Student: The target is protein MIX23: MAAPSGGVNCEEFAEFQELLKVMRTIDDRIVHELNTTVPTASFAGKIDASQTCKQLYESLMAAHASRDRVIKNCIAQTSAVVKNLREEREKNLDDLTLLKQLRKEQTKLKWMQSELNVEEVVNDRSWKVFNERCRIHFKPPKNE

The starting minibinder is: SPDMFAAISISVLAELLDQGTSPRIIRAALEINPPDVAAYILGIQRRIRRLRRRIERRIAELEQ

The two are predicted to dock like this:
């Protein structure tokens, strides 16, 4: 059964991971645009470097927010399943099916949580490229 | 606005679908990042909509 939030299937880790791979490819394309468009924006005459950097900033923000939402939603759903299985196992300590289900979900939760660590690395690399290319053209708005 | 994000996203998703990425995954990604109203105003929404429809039709063909 597909997960109700955003069409993401949190129950099947392989599909969750494949979706993140696809979304990270979008992020990689944004970084490619930074590397190929911004350093030469002044030569084009058709593209304002400040406007281009603003659009790429907004694109990175959107891409990172979308991935963060997907990962955190699936972590929350899986954490709730783990909590329920722990409570059921406490009532039926001899039920090997419950134990196997609990271990499976705990492993999946651990793998999903590790995707946040991967996100931190990916996001830091993307923002580093953005700052190197765009800081002389665009200053991000303050967080208020 | 996220006009550029929508354009980049749709172009990448079309390429990945043609390269064999599962239609279910492409559909999920489309639903996460829908086109923005600002793209309408700037006149690029027509291209984005055409690409989105092409992807959706291709997904339907592959799932037959």
């Amino acid at each position: 059964m597909a997960a109700p939030s955003g069409g993401v299937n949190c129950e099947e880790f392989a599909e969750f991971q494949e979706l993140l791979k696809v979304m990270r490819t979008i992020d990689d394309r944004i970084v490619h645009e930074l590397n190929t468009t911004v350093p030469t924006a002044s030569f084009a005459g058709k593209i304002d470097a400040s406007q281009t950097c603003k659009q790429l900033y907004e694109s990175l923000m959107a891409a990172h927010a979308s991935r963060d939402r997907v990962i955190k939603n699936c972590i929350a759903q899986t954490s709730a399943v783990v909590k329920n299985l722990r409570e059921e196992r406490e009532k039926n300590l001899d039920d090997l099916t419950l134990l196997k289900q609990l271990r499976k979900e705990q492993t999946k939760l651990k793998w999903m949580q590790s995707e946040l660590n991967v996100e931190e690395v990916v996001n830091d690399r993307s923002w580093k490229v953005f700052n190197e290319r765009c800081r002389i053209h665009f200053k991000p708005p303050k967080n208020e | 606005s996220p006009d550029m994000f929508a354009a980049i996203s749709i172009s990448v998703l079309a390429e990945l679908l043609d390269q064999g990425t599962s239609p279910r995954i492409i559909r999920a990604a489309l639903e996460i990042n829908p086109p923005d109203v600002a793209a309408y105003i700037l006149g690029i929404q027509r291209r984005i909509r055409r690409l989105r429809r092409r992807i959706e039709r291709r997904i339907a063909e592959l799932e037959q």

All structures and binding effects here come from computation rather than measurement.

Binder residue A39 sits in a loop with no steady target contact. Is predicted binding preserved, improved, or reduced following A39G?

Tutor: Improved, and this variant becomes the reference, the design that later mutations build on. G39 makes no steady contact either, so contacts don't explain the gain. Glycine may let the loop bend more favorably.

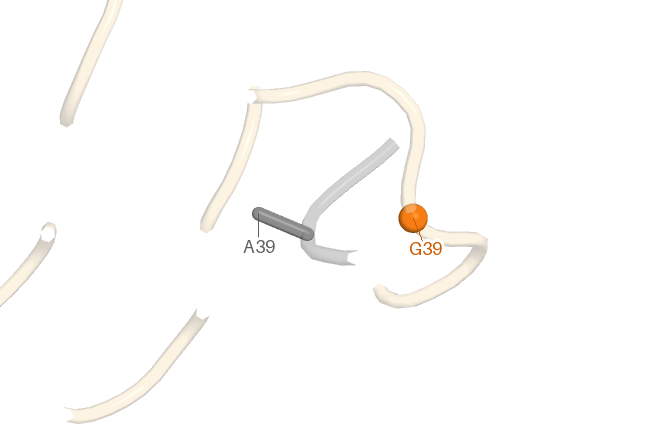
A39G, with no target residue close enough to draw; close-ups show old side chains in gray, new ones in orange and target residues in blue. Throughout, dashed lines are the polar contacts of just the one model drawn; the text follows the consensus of the predictions, so the two can differ.

Student: I25, in the binder's second helix, packs against target E15, E18, L19 and V22. Is modelled binding gained or reduced with I25L?

Tutor: Sharply reduced, and no reliable bound arrangement emerges. Leucine is the same size as isoleucine but branches farther from the backbone, so shape probably matters here.

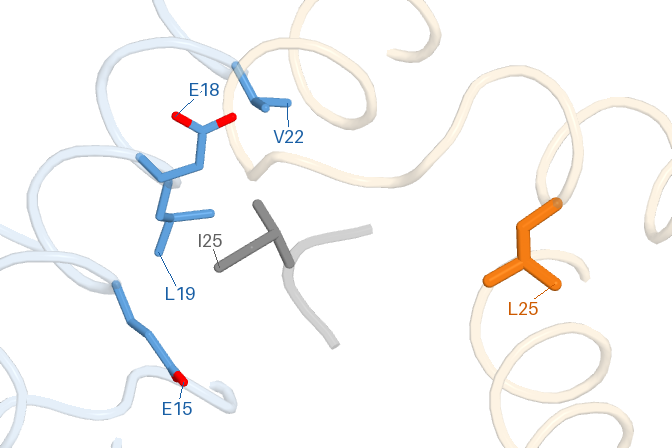
I25L laid onto the reference pose, with target E15, E18, L19 and V22.

Student: In the first helix, M4 rests on target Q55 and L56, and S11 grazes target R29. Binder E31 grazes target G6 and G7, while binder R52 has no steady contact. Is M4R/S11I/E31A/R52L expected to be affinity-enhancing or affinity-reducing?

Tutor: Expected to be enhancing, and all four mutations join the reference. R4 keeps the packing and adds a salt bridge to target E33 and a hydrogen bond to target Q55. The other three touch little or nothing. Arginine's long stem and charged tip plausibly suit this mixed surface, though its contribution isn't isolated.

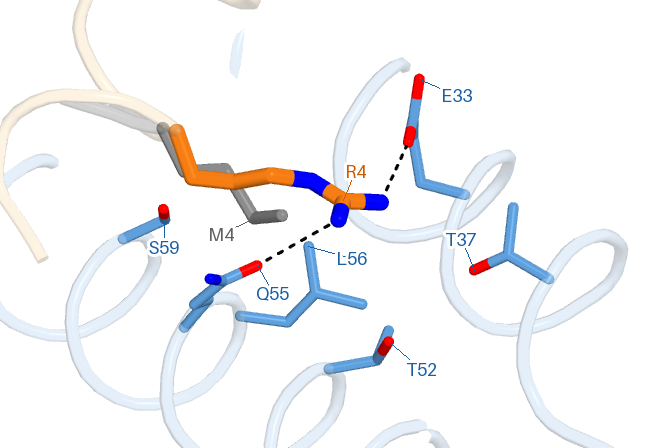
M4R with target E33, T37, T52, Q55, L56 and S59.

Student: I44, in the third helix, has no lasting target contact. Is predicted binding preserved, improved, or reduced following I44V?

Tutor: Roughly preserved, so the reference keeps I44. Valine also stays off the target, which may be why trimming one carbon matters little.

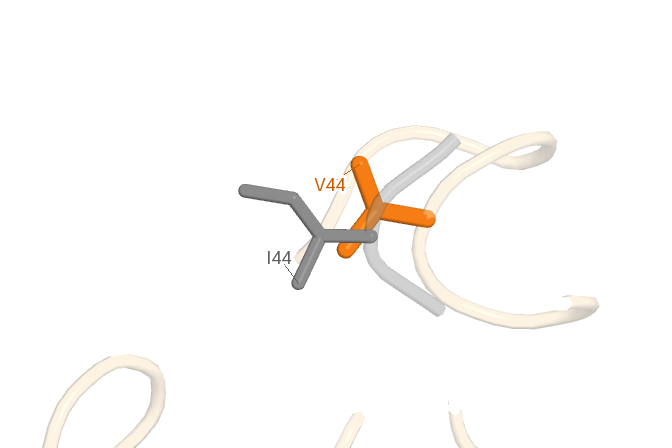
I44V, with no target residue near enough to show.

Student: S1 has a backbone hydrogen bond with target E58, I8 lies against target R29 and I30, S9 brushes target I26, and N33 hydrogen-bonds to target S66. Is modelled binding gained or reduced with S1V/I8R/S9V/N33F?

Tutor: Greatly reduced. R8 gains a salt bridge to target E33 and a hydrogen bond to target S59, and V9 packs against target I26. However, both original hydrogen bonds vanish, along with the packing on target I30. Binder R4 also loses target E33 and L56, and binder F5 loses target I26. The two arginines may compete for one glutamate.

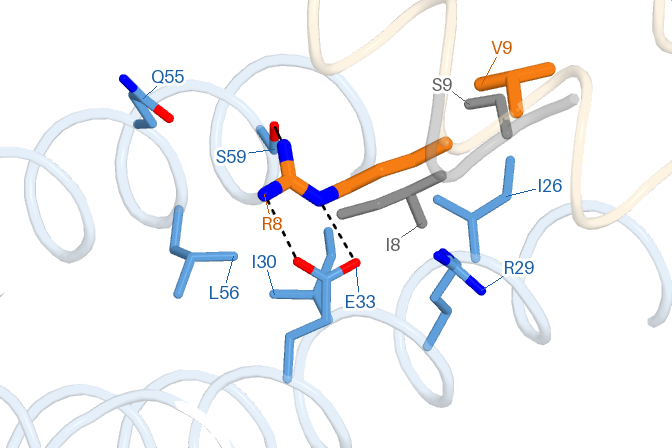
I8R/S9V with target I26, R29, I30 and E33.

Student: In the second helix, R24 forms a salt bridge with target E15, A29 skims target L19 and V22, and I32 nestles against target V8, L19, M23 and V70. Is R24K/A29G/I32L expected to enhance or reduce affinity?

Tutor: Expected to reduce it severely, leaving no dependable pose. Glycine may loosen the helix, and leucine may fit the hydrophobic patch poorly, but these effects can't be separated.

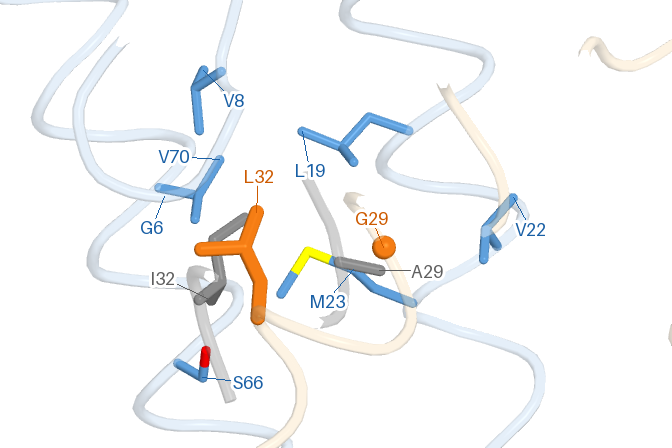
A29G/I32L with target V8, L19, V22, M23 and V70.

Student: Binder I8 and I32 make the contacts just described, and L16 covers target V22 and T25. Is predicted binding preserved, improved, or reduced following I8G/L16T/I32S?

Tutor: Heavily reduced, and the binder can't be placed with confidence. Making three hydrophobic side chains smaller or more polar probably removes too much buried surface.

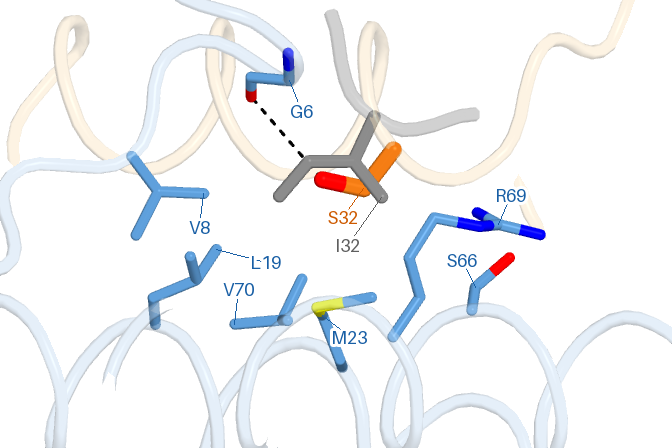
I32S with target V8, L19, M23, S66 and V70.

Student: Binder E15 pairs with target R29, binder R24 pairs with the target's own E15, and A31 just reaches target G6. Is modelled binding gained or reduced with E15R/R24K/A31L?

Tutor: Neither; it's about unchanged, and the reference stays. K24 keeps the salt bridge, L31 meets target G7, and R15 puts a positive charge beside target R29. The bridge to R29 seems dispensable, unless the other mutations offset its loss.

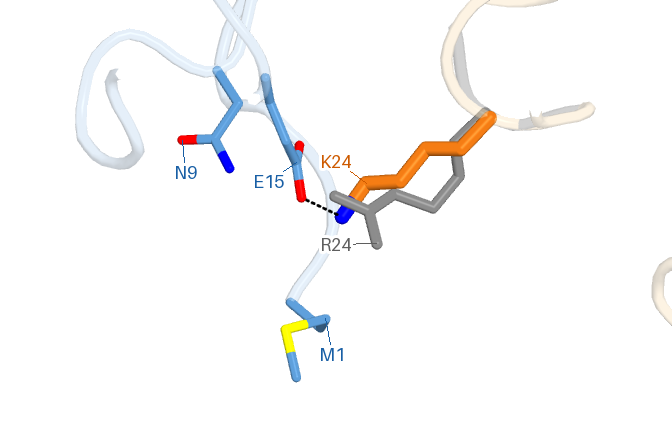
R24K with target M1, N9 and E15.

Student: F5 lies against target I26, S59, A62 and A63, with a backbone hydrogen bond to S59. V12 contacts target T25, I26 and R29, and loop residue T21 brushes target E18 and V22. Is F5Y/V12T/T21R expected to be affinity-enhancing or affinity-reducing?

Tutor: Expected to be reducing. Y5 retains the contacts and R21 gains a salt bridge to target E18, but T12 loses target R29. Burying new hydroxyl groups at positions 5 and 12 may cost more than the bridge returns.

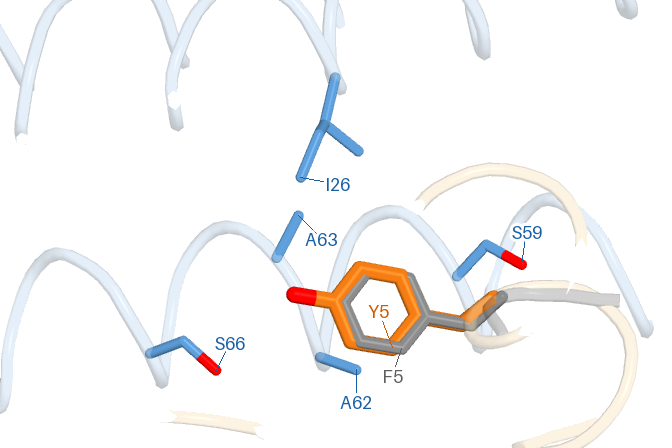
F5Y with target I26, S59, A62 and A63.

Student: R4 engages target E33, Q55 and L56, I11 grazes target R29, and V12 and L16 lie along the target helix from V22 to R29. Is predicted binding preserved, improved, or reduced following R4G/I11V/V12K/L16M?

Tutor: Much reduced, with no trustworthy pose. Glycine can't supply arginine's side-chain contacts, and K12 would bring bulk and positive charge near target R29. Either could contribute.

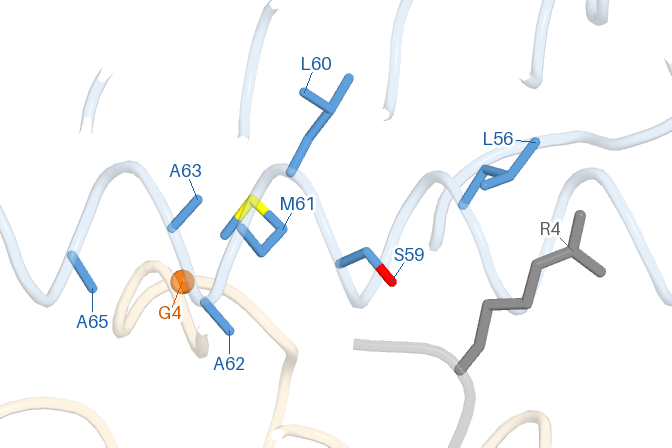
R4G laid onto the reference pose, with target L56, S59, L60 and A62.

Student: Q19, in the first helix, has no steady partner on the target. Is modelled binding gained or reduced with Q19R?

Tutor: Neither; it's essentially unchanged, and Q19 stays. Arginine finds no partner either, so its charge likely goes unused.

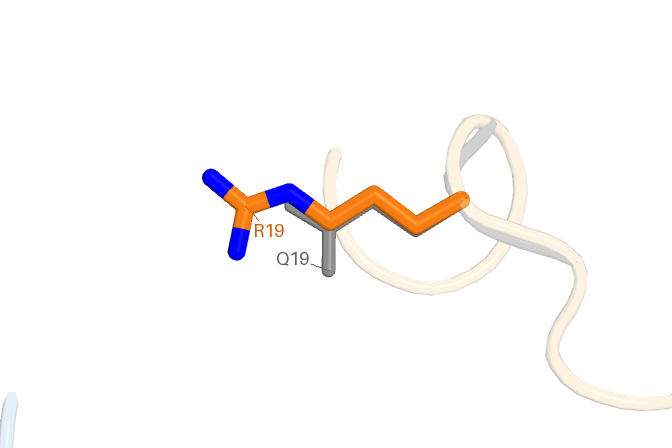
Q19R, with no target residue within drawing range.

Student: I11 and L13 lightly touch target R29 and V22 respectively, and binder E15 bridges to target R29. Is I11T/L13V/E15Q expected to enhance or reduce affinity?

Tutor: Expected to reduce it greatly. T11 packs against target R29, but V13 and Q15 lack steady contacts. Binder F5 loses its hydrogen bond to target S59, and L16 loses target T25. Since an earlier variant tolerates losing the salt bridge, a likelier cause is that threonine and valine, both branched near the backbone, unsettle the first helix.

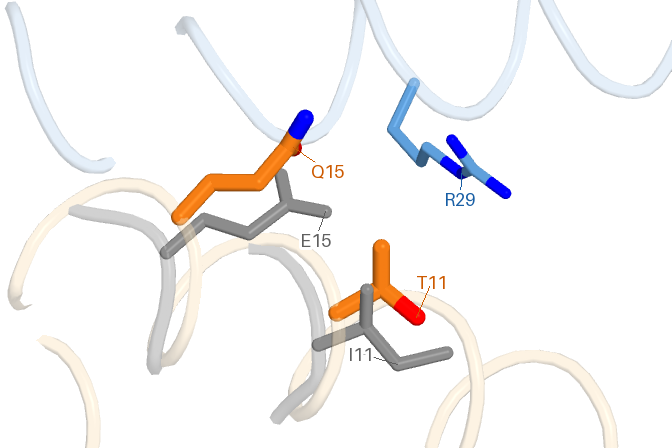
I11T/E15Q with target R29.

Student: L16 sits against target V22 and T25. Is predicted binding preserved, improved, or reduced following L16V alone?

Tutor: Strongly reduced, with no convincing bound arrangement. Valine is still hydrophobic, but it may be too short to reach this patch or less suited to the helix.

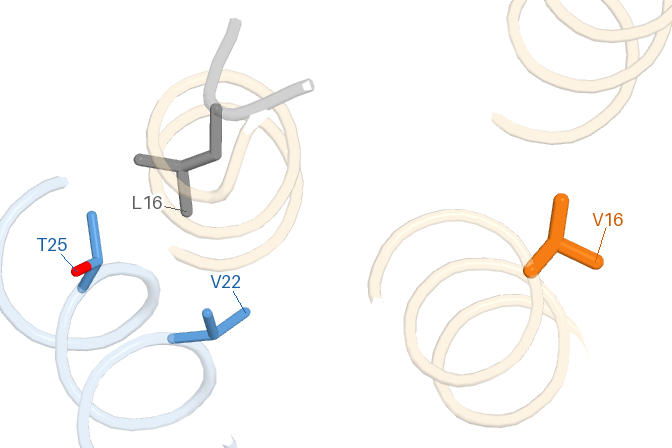
L16V laid onto the reference pose, with target V22 and T25.

Student: Binder L16 and I32 cover hydrophobic target patches, while T21 only skims target E18 and V22. Is modelled binding gained or reduced with L16V/T21F/I32S?

Tutor: Greatly reduced, and the pose is uncertain. L16V alone could account for that, and serine probably suits the patch around target L19 and M23 poorly. F21 brings no rescue.

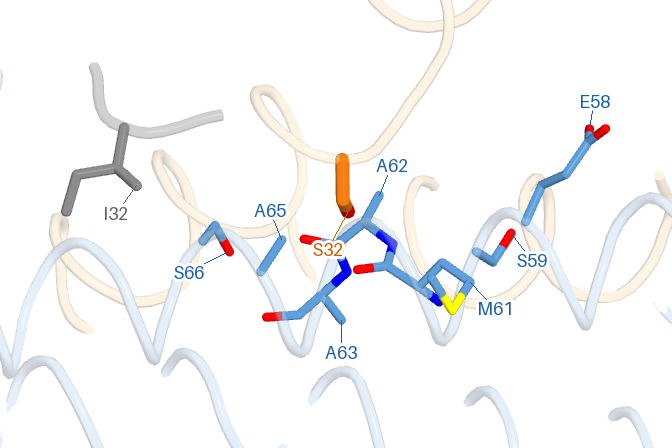
I32S laid onto the reference pose, with target S59, A62, A63 and S66.

Student: F5 rests on target I26, S59, A62 and A63, I11 grazes target R29, and I25 fits among target E15, E18, L19 and V22. Is F5D/I11E/I25V expected to be affinity-enhancing or affinity-reducing?

Tutor: Expected to be strongly reducing, with no reliable placement. Likely costs are swapping an aromatic ring for a small acid and shortening the shape-sensitive I25.

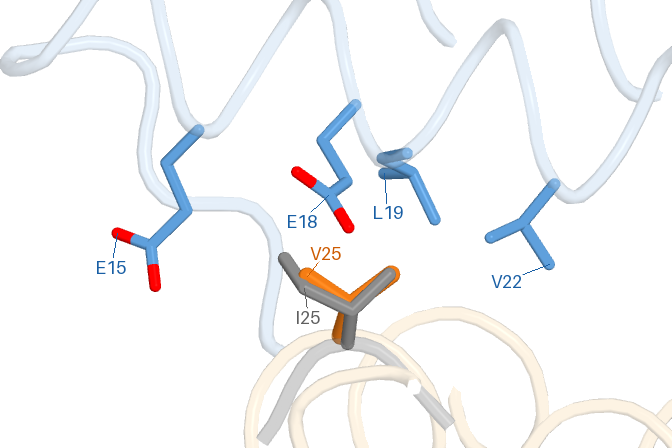
I25V with target E15, E18, L19 and V22.

Student: S1 hydrogen-bonds with target E58, R4 holds target E33, Q55 and L56, A28 rests on target L19, and A31 brushes target G6. Is predicted binding preserved, improved, or reduced following S1T/R4P/A28S/A31L?

Tutor: Reduced. S28 keeps target L19 and hydrogen-bonds to the backbone of target G7, which L31 also contacts. But T1 loses its partner, and P4 retains only packing on target Q55. Those losses, perhaps with proline straining the helix, seem to outweigh the additions.

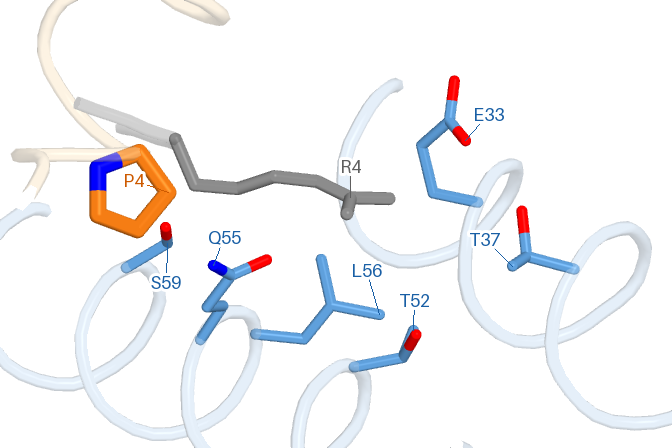
R4P with target E33, T37, Q55 and L56.

Student: V12 and L16 together cover target V22, T25, I26 and R29. Binder A29 skims target L19 and V22, and N33 bonds to target S66. Is modelled binding gained or reduced with V12L/L16V/A29D/N33I?

Tutor: Severely reduced, without a dependable pose. L16V is again present, and D29 would put charge beside hydrophobic target residues, so little can be concluded about V12L or N33I.

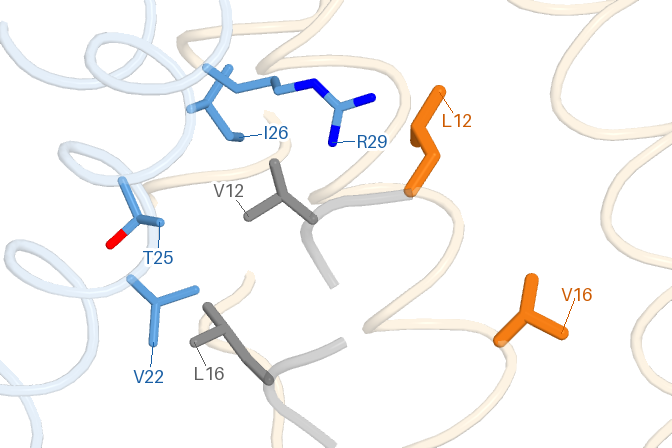
V12L/L16V laid onto the reference pose, with target V22, T25, I26 and R29.

Student: Binder I41 is in a loop, and L51 and I55 are in the third helix, all without steady target contacts. Is I41P/L51K/I55L expected to enhance or reduce affinity?

Tutor: Expected to enhance it greatly, and all three join the reference. None makes a steady contact, yet the interface shifts. R4 gains packing on target E33 and a hydrogen bond to target T37, and F5 also reaches E33. Meanwhile R4 releases target Q55, and S1 releases target E58. Proline may reshape the loop and reseat the binder, but no single mutation can take the credit.

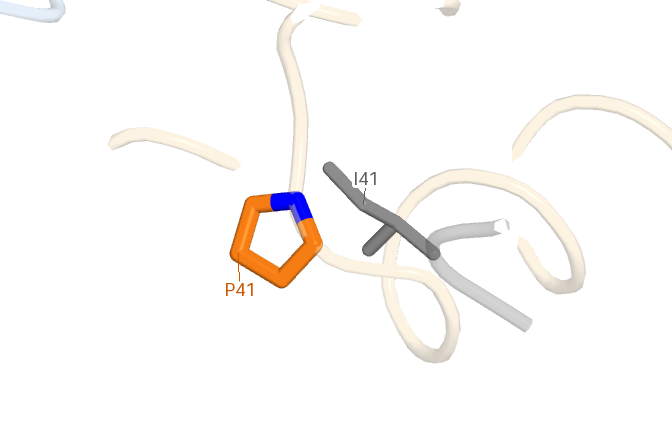
I41P, with no target residue close enough to appear.

Student: Which design is best overall?

Tutor: That variant, which is predicted to bind far better than the start. It carries M4R/S11I/E31A/A39G/I41P/L51K/R52L/I55L: SPDRFAAISIIVLAELLDQGTSPRIIRAALAINPPDVAGYPLGIQRRIRRKLRRLERRIAELEQ

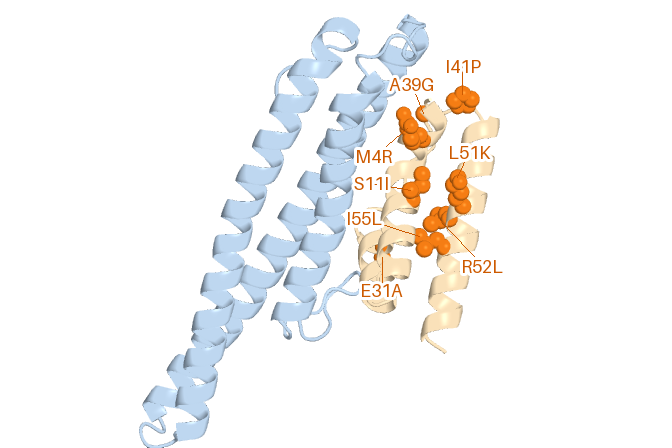
The final complex, with the target in pale blue, the binder in pale orange and side chains that differ from the start as orange spheres.

Student: What does MIX23 want from a binder?

Tutor: The predictions favor a closely fitted hydrophobic face on two helices. On the first, aromatic F5 now meets target E33, T37, T52 and L56, while I8, V12, L13 and L16 line the target helix from V22 to I30. On the second, I25 and I32 cover the patch around target L19, V22, M23 and V70. The clearest preferences are leucine at 16 and isoleucine at 25, where even conservative single mutations are costly.

Around that face, they favor arginine at 4 for target E33 and T37, and a positive side chain at 24 for target E15. Binder E15's salt bridge appears less important. The favored loop has P41 and G39, whose backbone now hydrogen-bonds to target Q51 and Q55.

They argue against shrinking the hydrophobic side chains, making them polar or charged, or trading established packing for an extra salt bridge.